# Fitting a minibinder to a mixed polar and nonpolar strand surface

A surface that mixes nonpolar side chains with both kinds of charge poses a chemical problem: a binder must cover the oily groups without stranding the charged ones away from water. The site here, on a Tat pathway signal sequence domain protein from Roseibium, had methionine and valine beside glutamate and arginine on its strands.

Target sequence, possibly one domain of the protein: MFLLLMSCLTAEAQDGRPADRFDLQLNRLSPSGQGCLMTFVVRNGLPARLEKSAFEMVIFNGEGLVERMTVFDFGALPAGKTVVRQFEMQNMACEGIGRILVNGAKACTGEGIAPDTCIDALTAESRAEVPFGS

Starting minibinder, 90 residues: MRRRRRRRLRKKYRRRFKRLLREFERAQRAGGDLDYLFELFSQMNDALRQLLKLLPRRSNSAPVRALRQNGMDASVEEMKKFLEYYERVN

In silico complex, binder last:
Amino acid sequence: MFLLLMSCLTAEAQDGRPADRFDLQLNRLSPSGQGCLMTFVVRNGLPARLEKSAFEMVIFNGEGLVERMTVFDFGALPAGKTVVRQFEMQNMACEGIGRILVNGAKACTGEGIAPDTCIDALTAESRAEVPFGS
Amino acid sequence: MRRRRRRRLRKKYRRRFKRLLREFERAQRAGGDLDYLFELFSQMNDALRQLLKLLPRRSNSAPVRALRQNGMDASVEEMKKFLEYYERVN
């Protein structure tokens, strides 16, 4: 006598914790005098407040050569918050920027935050005409 | 600051800046490590800032103005334009 238990297996989401990400979006490049204003949209998707967040950036020209190397400081970021940060490239026209690379984190601090957390959780994307990545 | 010391310091920082810029260009051509390039770039900007402090306040040519107005570290192009200017007038 067969007892067939047709259990409807509902696929429970594996632990449904949100992806813990640090989102950097290059949102816009805008001419600014003889320079270029760079607009970033930044989201701290980590479960903790960041007291410091800063990244080493490499700016390549249109010939693929390093033109500038600097630190972009995104500052303190409450957990879950999205902010806009802007950085001016003096005397470098937007058309002169070939791509932007995140080389690493200069600062990544907060309660329960390891130094490599920001770079490990980083998602970099561009909505501008210039590639942005790590 | 005594004029003699000021002139010696300008020569010191000019030589350091030129040496660092040449090493940066060499390392980049060799496919150099970005962390090493970052260190060189930081040292180049430090030497440049020291040199700028030693210029007369009325020195206001376009290359000098560009560097003094920069809210970020100078670019390679700005560094080269400044060096070309500085070597020409000194």

All structures and binding outcomes here were predicted by computation, and none was measured.

At the start, binder F24 and Q28 on helix 1 met target V66, while binder F24, L37, F38 and F41, the last three on helix 2, surrounded target M69. A binder loop and helix 4 ran alongside target E67 and R68. Each variant was made from the best design so far, called the reference, and compared with it. Substitutions were carried forward only when a variant became the reference.

## Helices 1 and 2 and the approach to helix 4

The first variant combined F to V at position 24 with S to K at position 75, and predicted binding was much weaker. Binder F24 had rested on target V66 and M69, whereas the smaller valine held neither. In the loop, binder K75 gained a salt bridge to target E67, a hydrogen bond to the backbone of target N91, and packing against target R68 and M92. Attractive new contacts thus did not guarantee a better design, although the two substitutions could not be judged separately.

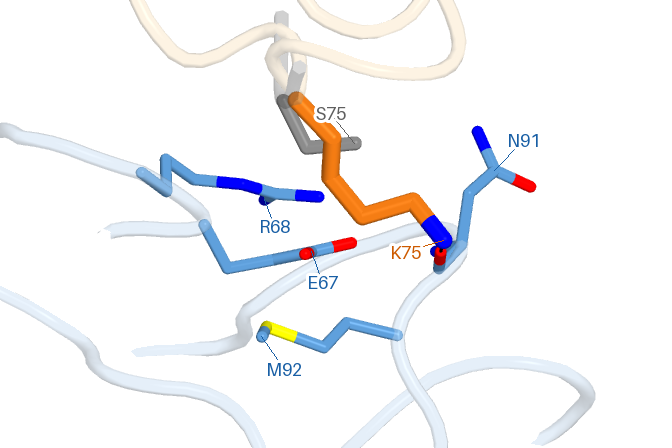
S to K at binder position 75 is shown near target E67, R68, N91 and M92, with the old side chain gray, the new one orange and target residues blue. In every panel, a dashed line is a polar contact in that particular model; a bond that most other predictions lack is treated as absent in the text.

Changing Q to E at position 50 was predicted to be harmless but brought no gain, so the reference stood. Neither residue at this helix 2 position kept contact with the target, which probably explained the indifference to charge.

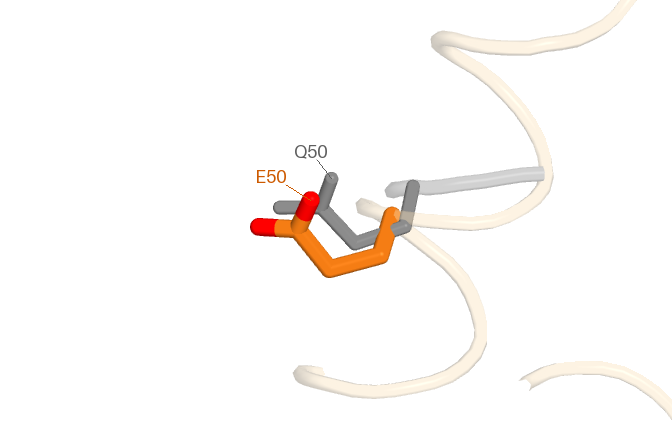
Q to E at binder position 50 is shown, with no target residue near enough to draw.

Pairing L to V at position 34 with E to Y at position 77 weakened predicted binding. Binder L34 had only grazed target M69, L101 and N103, and valine settled against N103. Tyrosine kept the backbone hydrogen bond to target E67 and removed a neighbouring negative charge, while binder M72 lost its packing on target T70, F72 and M89. These mixed changes did not identify a cause.

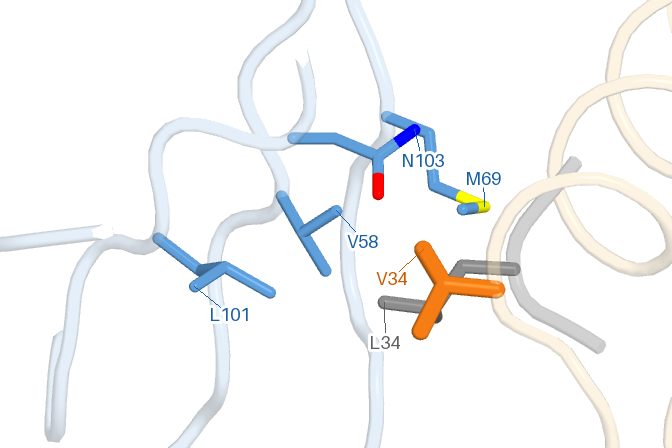
L to V at binder position 34 is shown with target V58, M69, L101 and N103.

The single substitution S to Y at position 75 was predicted to be very harmful. Serine had lain against target E67, but the variant could not be placed on the target with confidence, so its contacts were unknown. A bulky ring may have been hard to accommodate in this loop.

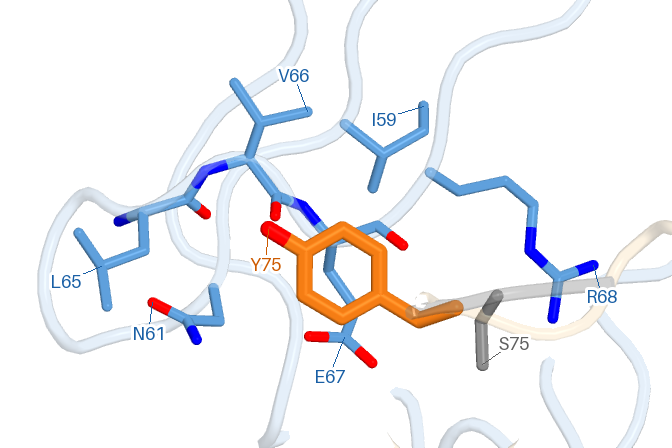
S to Y at binder position 75 is overlaid on the earlier design's pose, near target L65, V66, E67 and R68.

With F to R at position 24, predicted binding was much weaker. Arginine made no lasting contact where the ring had covered target V66 and M69. Binder F41 picked up contact with target V66, evidently without compensating. This lone substitution suggested that the nonpolar patch needed the ring's cover, which a charged, strongly hydrated side chain supplied poorly.

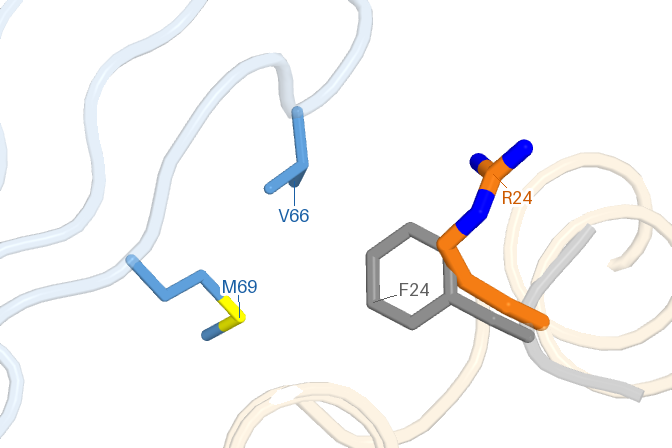
F to R at binder position 24 is shown with target V66 and M69.

Changing E to S at position 77 strengthened predicted binding, and this variant became the reference. Binder E77 had held a negative charge close to target E67. Serine removed it, preserved the backbone hydrogen bond and added another hydrogen bond to that glutamate. Replacing repulsion with a small hydroxyl donor was the likely benefit. Binder M72 shed the same contacts as in the earlier Y77 variant, so that loss alone did not spoil a design.

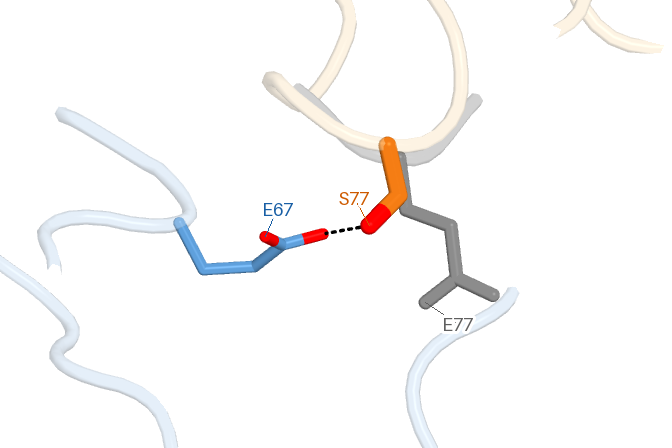
E to S at binder position 77 is shown beside target E67.

## The helix 2 face and the loop along the target strand

Predicted binding fell sharply with L to Q at position 34 plus F to V at position 41. Binder Q34 lay against target L101. Binder F41 had spanned target R68 and M69, but valine reached only M69, and binder F24 lost touch with that methionine too. Thinner nonpolar cover was a plausible cause, though the polar glutamine may have contributed.

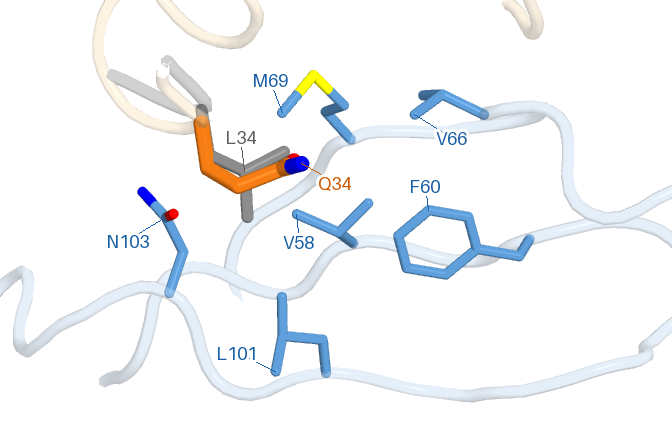
L to Q at binder position 34 is shown with target V58, M69, L101 and N103.

Substituting D to N at position 73 left predicted binding about the same, and aspartate stayed. Both loop residues formed a backbone hydrogen bond to target R68, an interaction that needed no particular side chain. Asparagine added a hydrogen bond to target T70 without evident benefit.

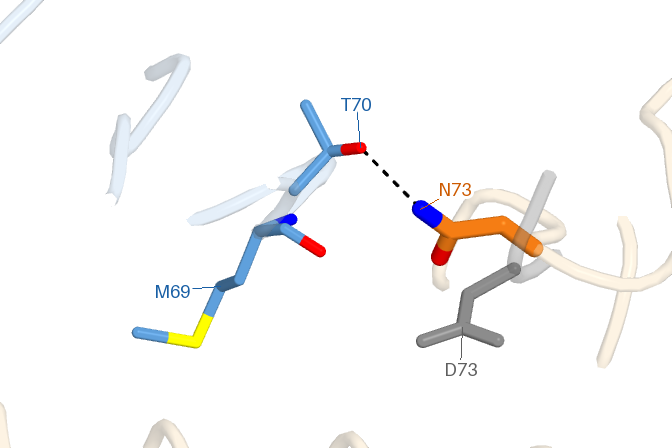
D to N at binder position 73 is shown with target M69 and T70.

The substitution D to E at position 35 was predicted to be harmful. Binder D35 had hydrogen-bonded to target N103 despite lying near the like charge of target E56. Glutamate, longer by one methylene, kept no stable target contact. With the charge unchanged, the result suggested that the hydrogen bond depended on side-chain length.

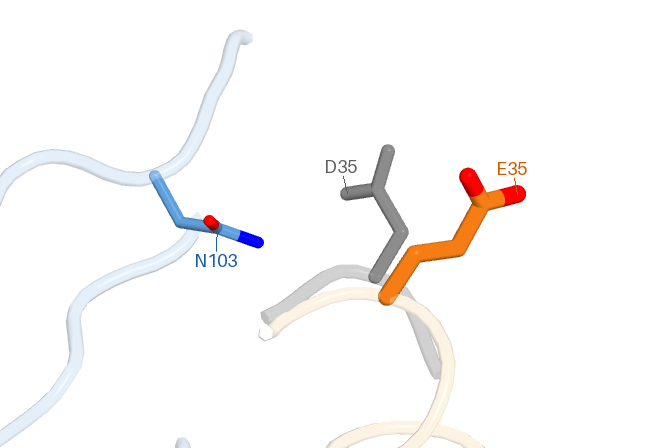
D to E at binder position 35 is shown beside target N103.

A variant with F to M at position 24 and L to Y at position 37 had much weaker predicted binding. Binder Y37 reached target V66 as well as M69, but binder M24 held neither. Packing also disappeared between binder Q28 and target V66, and between binder F38 and target T70. A ring at position 37 apparently could not stand in for one at position 24, and may itself have disturbed its neighbours.

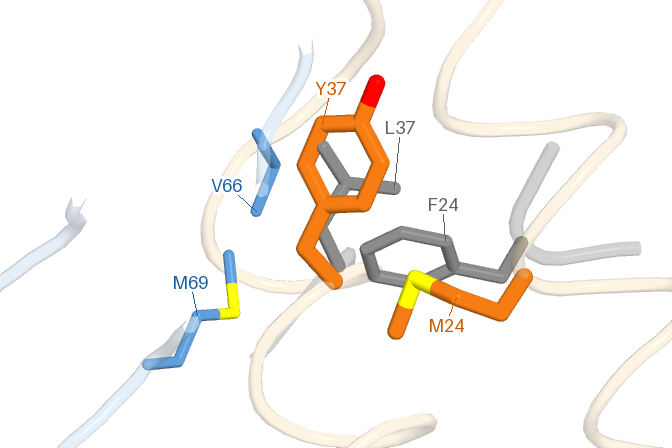
L to Y at binder position 37 and F to M at position 24 are shown with target V66 and M69.

Together, M to D at position 72 and S to D at position 75 weakened predicted binding. Binder position 72 lost its faint contact with target T70. Binder D75 gave up serine's hydrogen bond to target E67 and set a negative charge beside it. It formed a salt bridge to target R68, but binder E78 lost its own. The pair seemed to trade one bridge for another while adding repulsion.

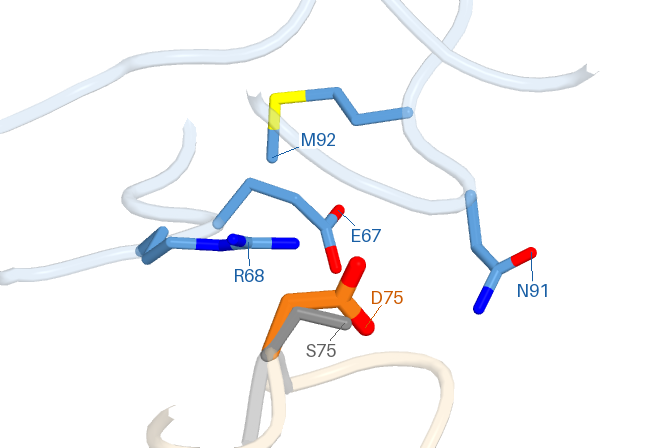
S to D at binder position 75 is shown with target E67, R68, N91 and M92.

Changing E to Q at position 78 was predicted to be harmless, and the reference was unchanged. A salt bridge to target R68 and a hydrogen bond to target N91 gave way to a hydrogen bond to R68. The charge pair therefore seemed dispensable, as often happens when water competes for both partners.

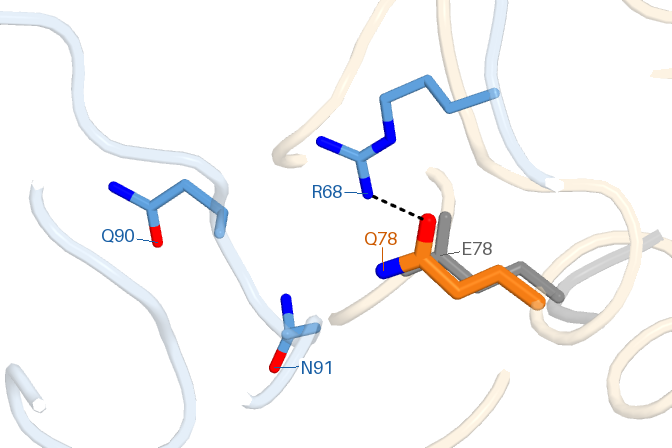
E to Q at binder position 78 is shown with target R68, Q90 and N91.

## Target V66 and M69 and their polar rim

Predicted binding was weaker after F to H at position 24 and F to H at position 38. Binder H24 did not maintain the packing on target V66 and M69. Binder H38 stayed against target E56 and M69 and hydrogen-bonded to E56, but lost target T70, while binder D35 lost its bond to target N103. The smaller, more polar rings appeared to be poor replacements, at least as a pair.

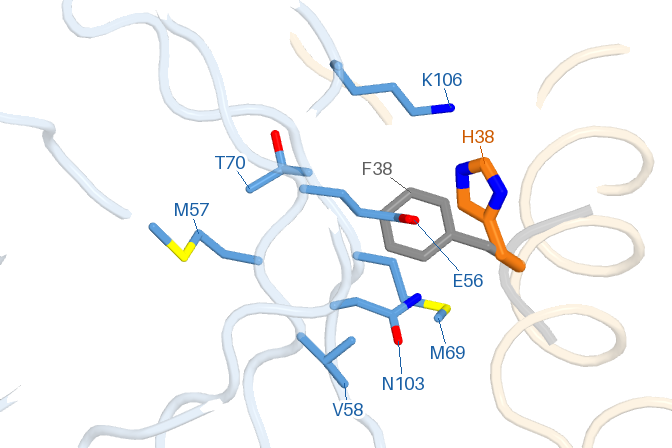
F to H at binder position 38 is shown with target E56, M69, T70 and N103.

The substitution L to M at position 37 was predicted to be helpful and entered the reference. Leucine had contacted only target M69, whereas methionine reached target V66 as well. Binder L34 also gained packing on target V58, and binder F38 on target V71. The longer, flexible, unbranched chain probably let the nonpolar surfaces fit more closely.

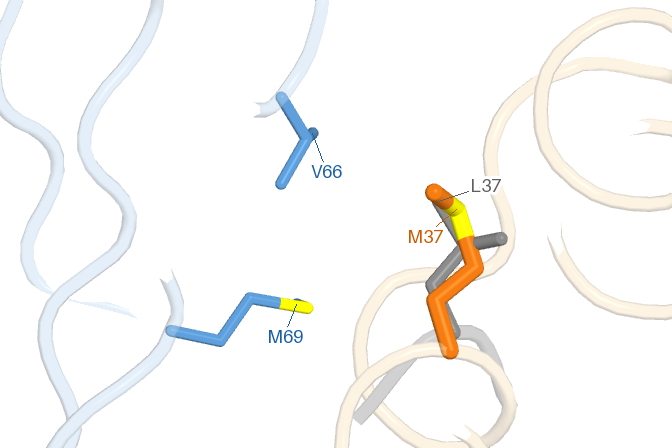
L to M at binder position 37 is shown with target V66 and M69.

Tried on this new reference, D to N at position 73 again made little difference to predicted binding and was not kept. The backbone bond to target R68 persisted and the hydrogen bond to target T70 reappeared, while binder F38 lost contact with target V71. The extra bond may merely have replaced one with water.

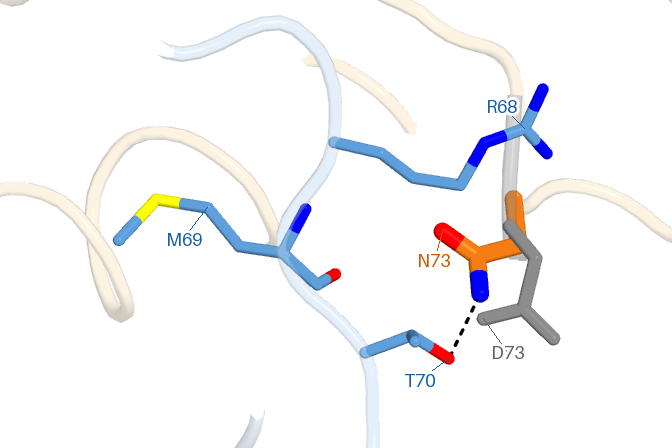
D to N at binder position 73 is shown with target R68, M69 and T70.

Combining F to V at position 24 with S to N at position 77 was predicted to be harmful. Valine again failed to engage target V66 and M69, and binder Q28 lost its packing on V66. Binder N77 bonded to target E67 through its backbone only, without serine's side-chain bond. Either substitution could have contributed.

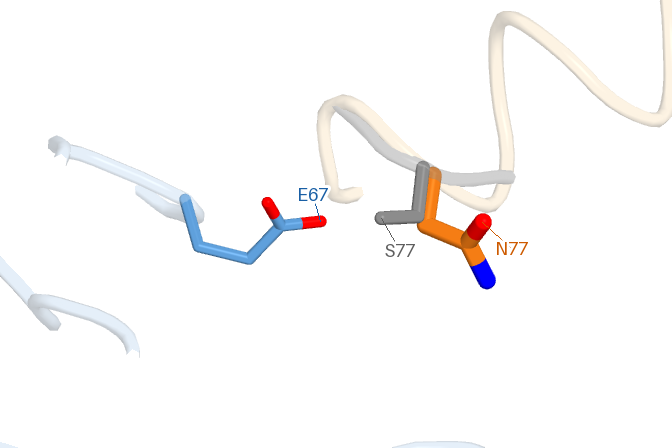
S to N at binder position 77 is shown beside target E67.

With K to Y at position 18 and E to V at position 78, predicted binding was stronger, and both substitutions passed into the reference. Binder position 18 had no lasting target contact before or after. Binder V78 gave up the salt bridge to target R68 and only brushed target N91, but binder N70 gained hydrogen bonds to both, and binder D73 packed against target T70. This rearranged polar network may have explained the gain, though neither substitution was tested alone.

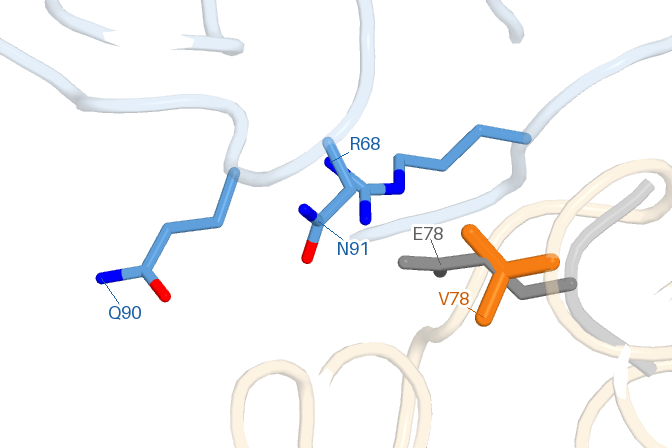
E to V at binder position 78 is shown with target R68, Q90 and N91.

Changing M to I at position 37 weakened predicted binding. Isoleucine retained target M69 but not V66, and binder F24, Q28 and L34 lost packing on target M69, L65 and V58, respectively. Since both residues were nonpolar, reach and shape probably made the difference.

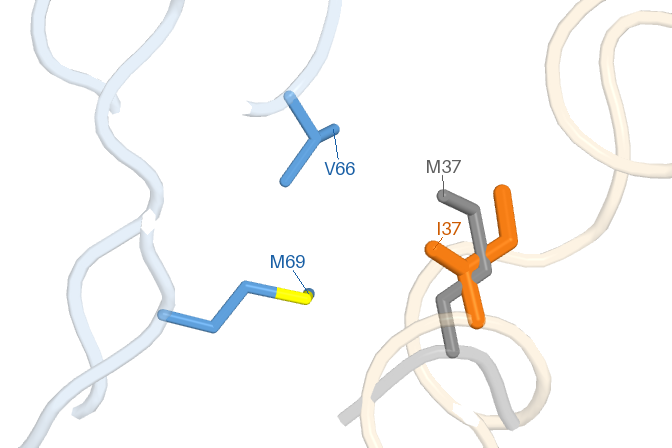
M to I at binder position 37 is shown with target V66 and M69.

## The whole interface

The best design carried K to Y at position 18, L to M at position 37, E to S at position 77 and E to V at position 78. Its predicted binding was much stronger than the starting design's, and its interface was modelled with confidence.

Final sequence: MRRRRRRRLRKKYRRRFYRLLREFERAQRAGGDLDYMFELFSQMNDALRQLLKLLPRRSNSAPVRALRQNGMDASVSVMKKFLEYYERVN

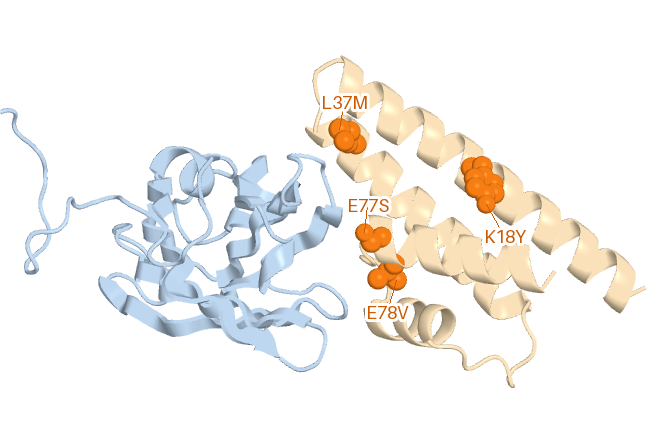
The final complex is shown with the target pale blue, the binder pale orange and the side chains that differ from the start as orange spheres.

The predictions favored a close nonpolar cover over target V66 and M69, built from binder F24, M37, F38 and F41. Every variant lacking F24 fared worse, and methionine outperformed leucine and isoleucine at position 37. The evidence for F38 and F41 was less direct, coming from paired substitutions.

Around that core, the predictions favored short polar side chains: binder D35 for target N103, and binder S75 and S77 for target E67. Backbone hydrogen bonds from binder D73 and V76 tied the design to target R68 and E67, while binder position 78 needed no salt bridge. The changes to avoid, by these predictions, were replacing the phenyl ring at binder position 24, lengthening the acid at position 35, putting a bulky ring at position 75, and placing negative charge beside target E67.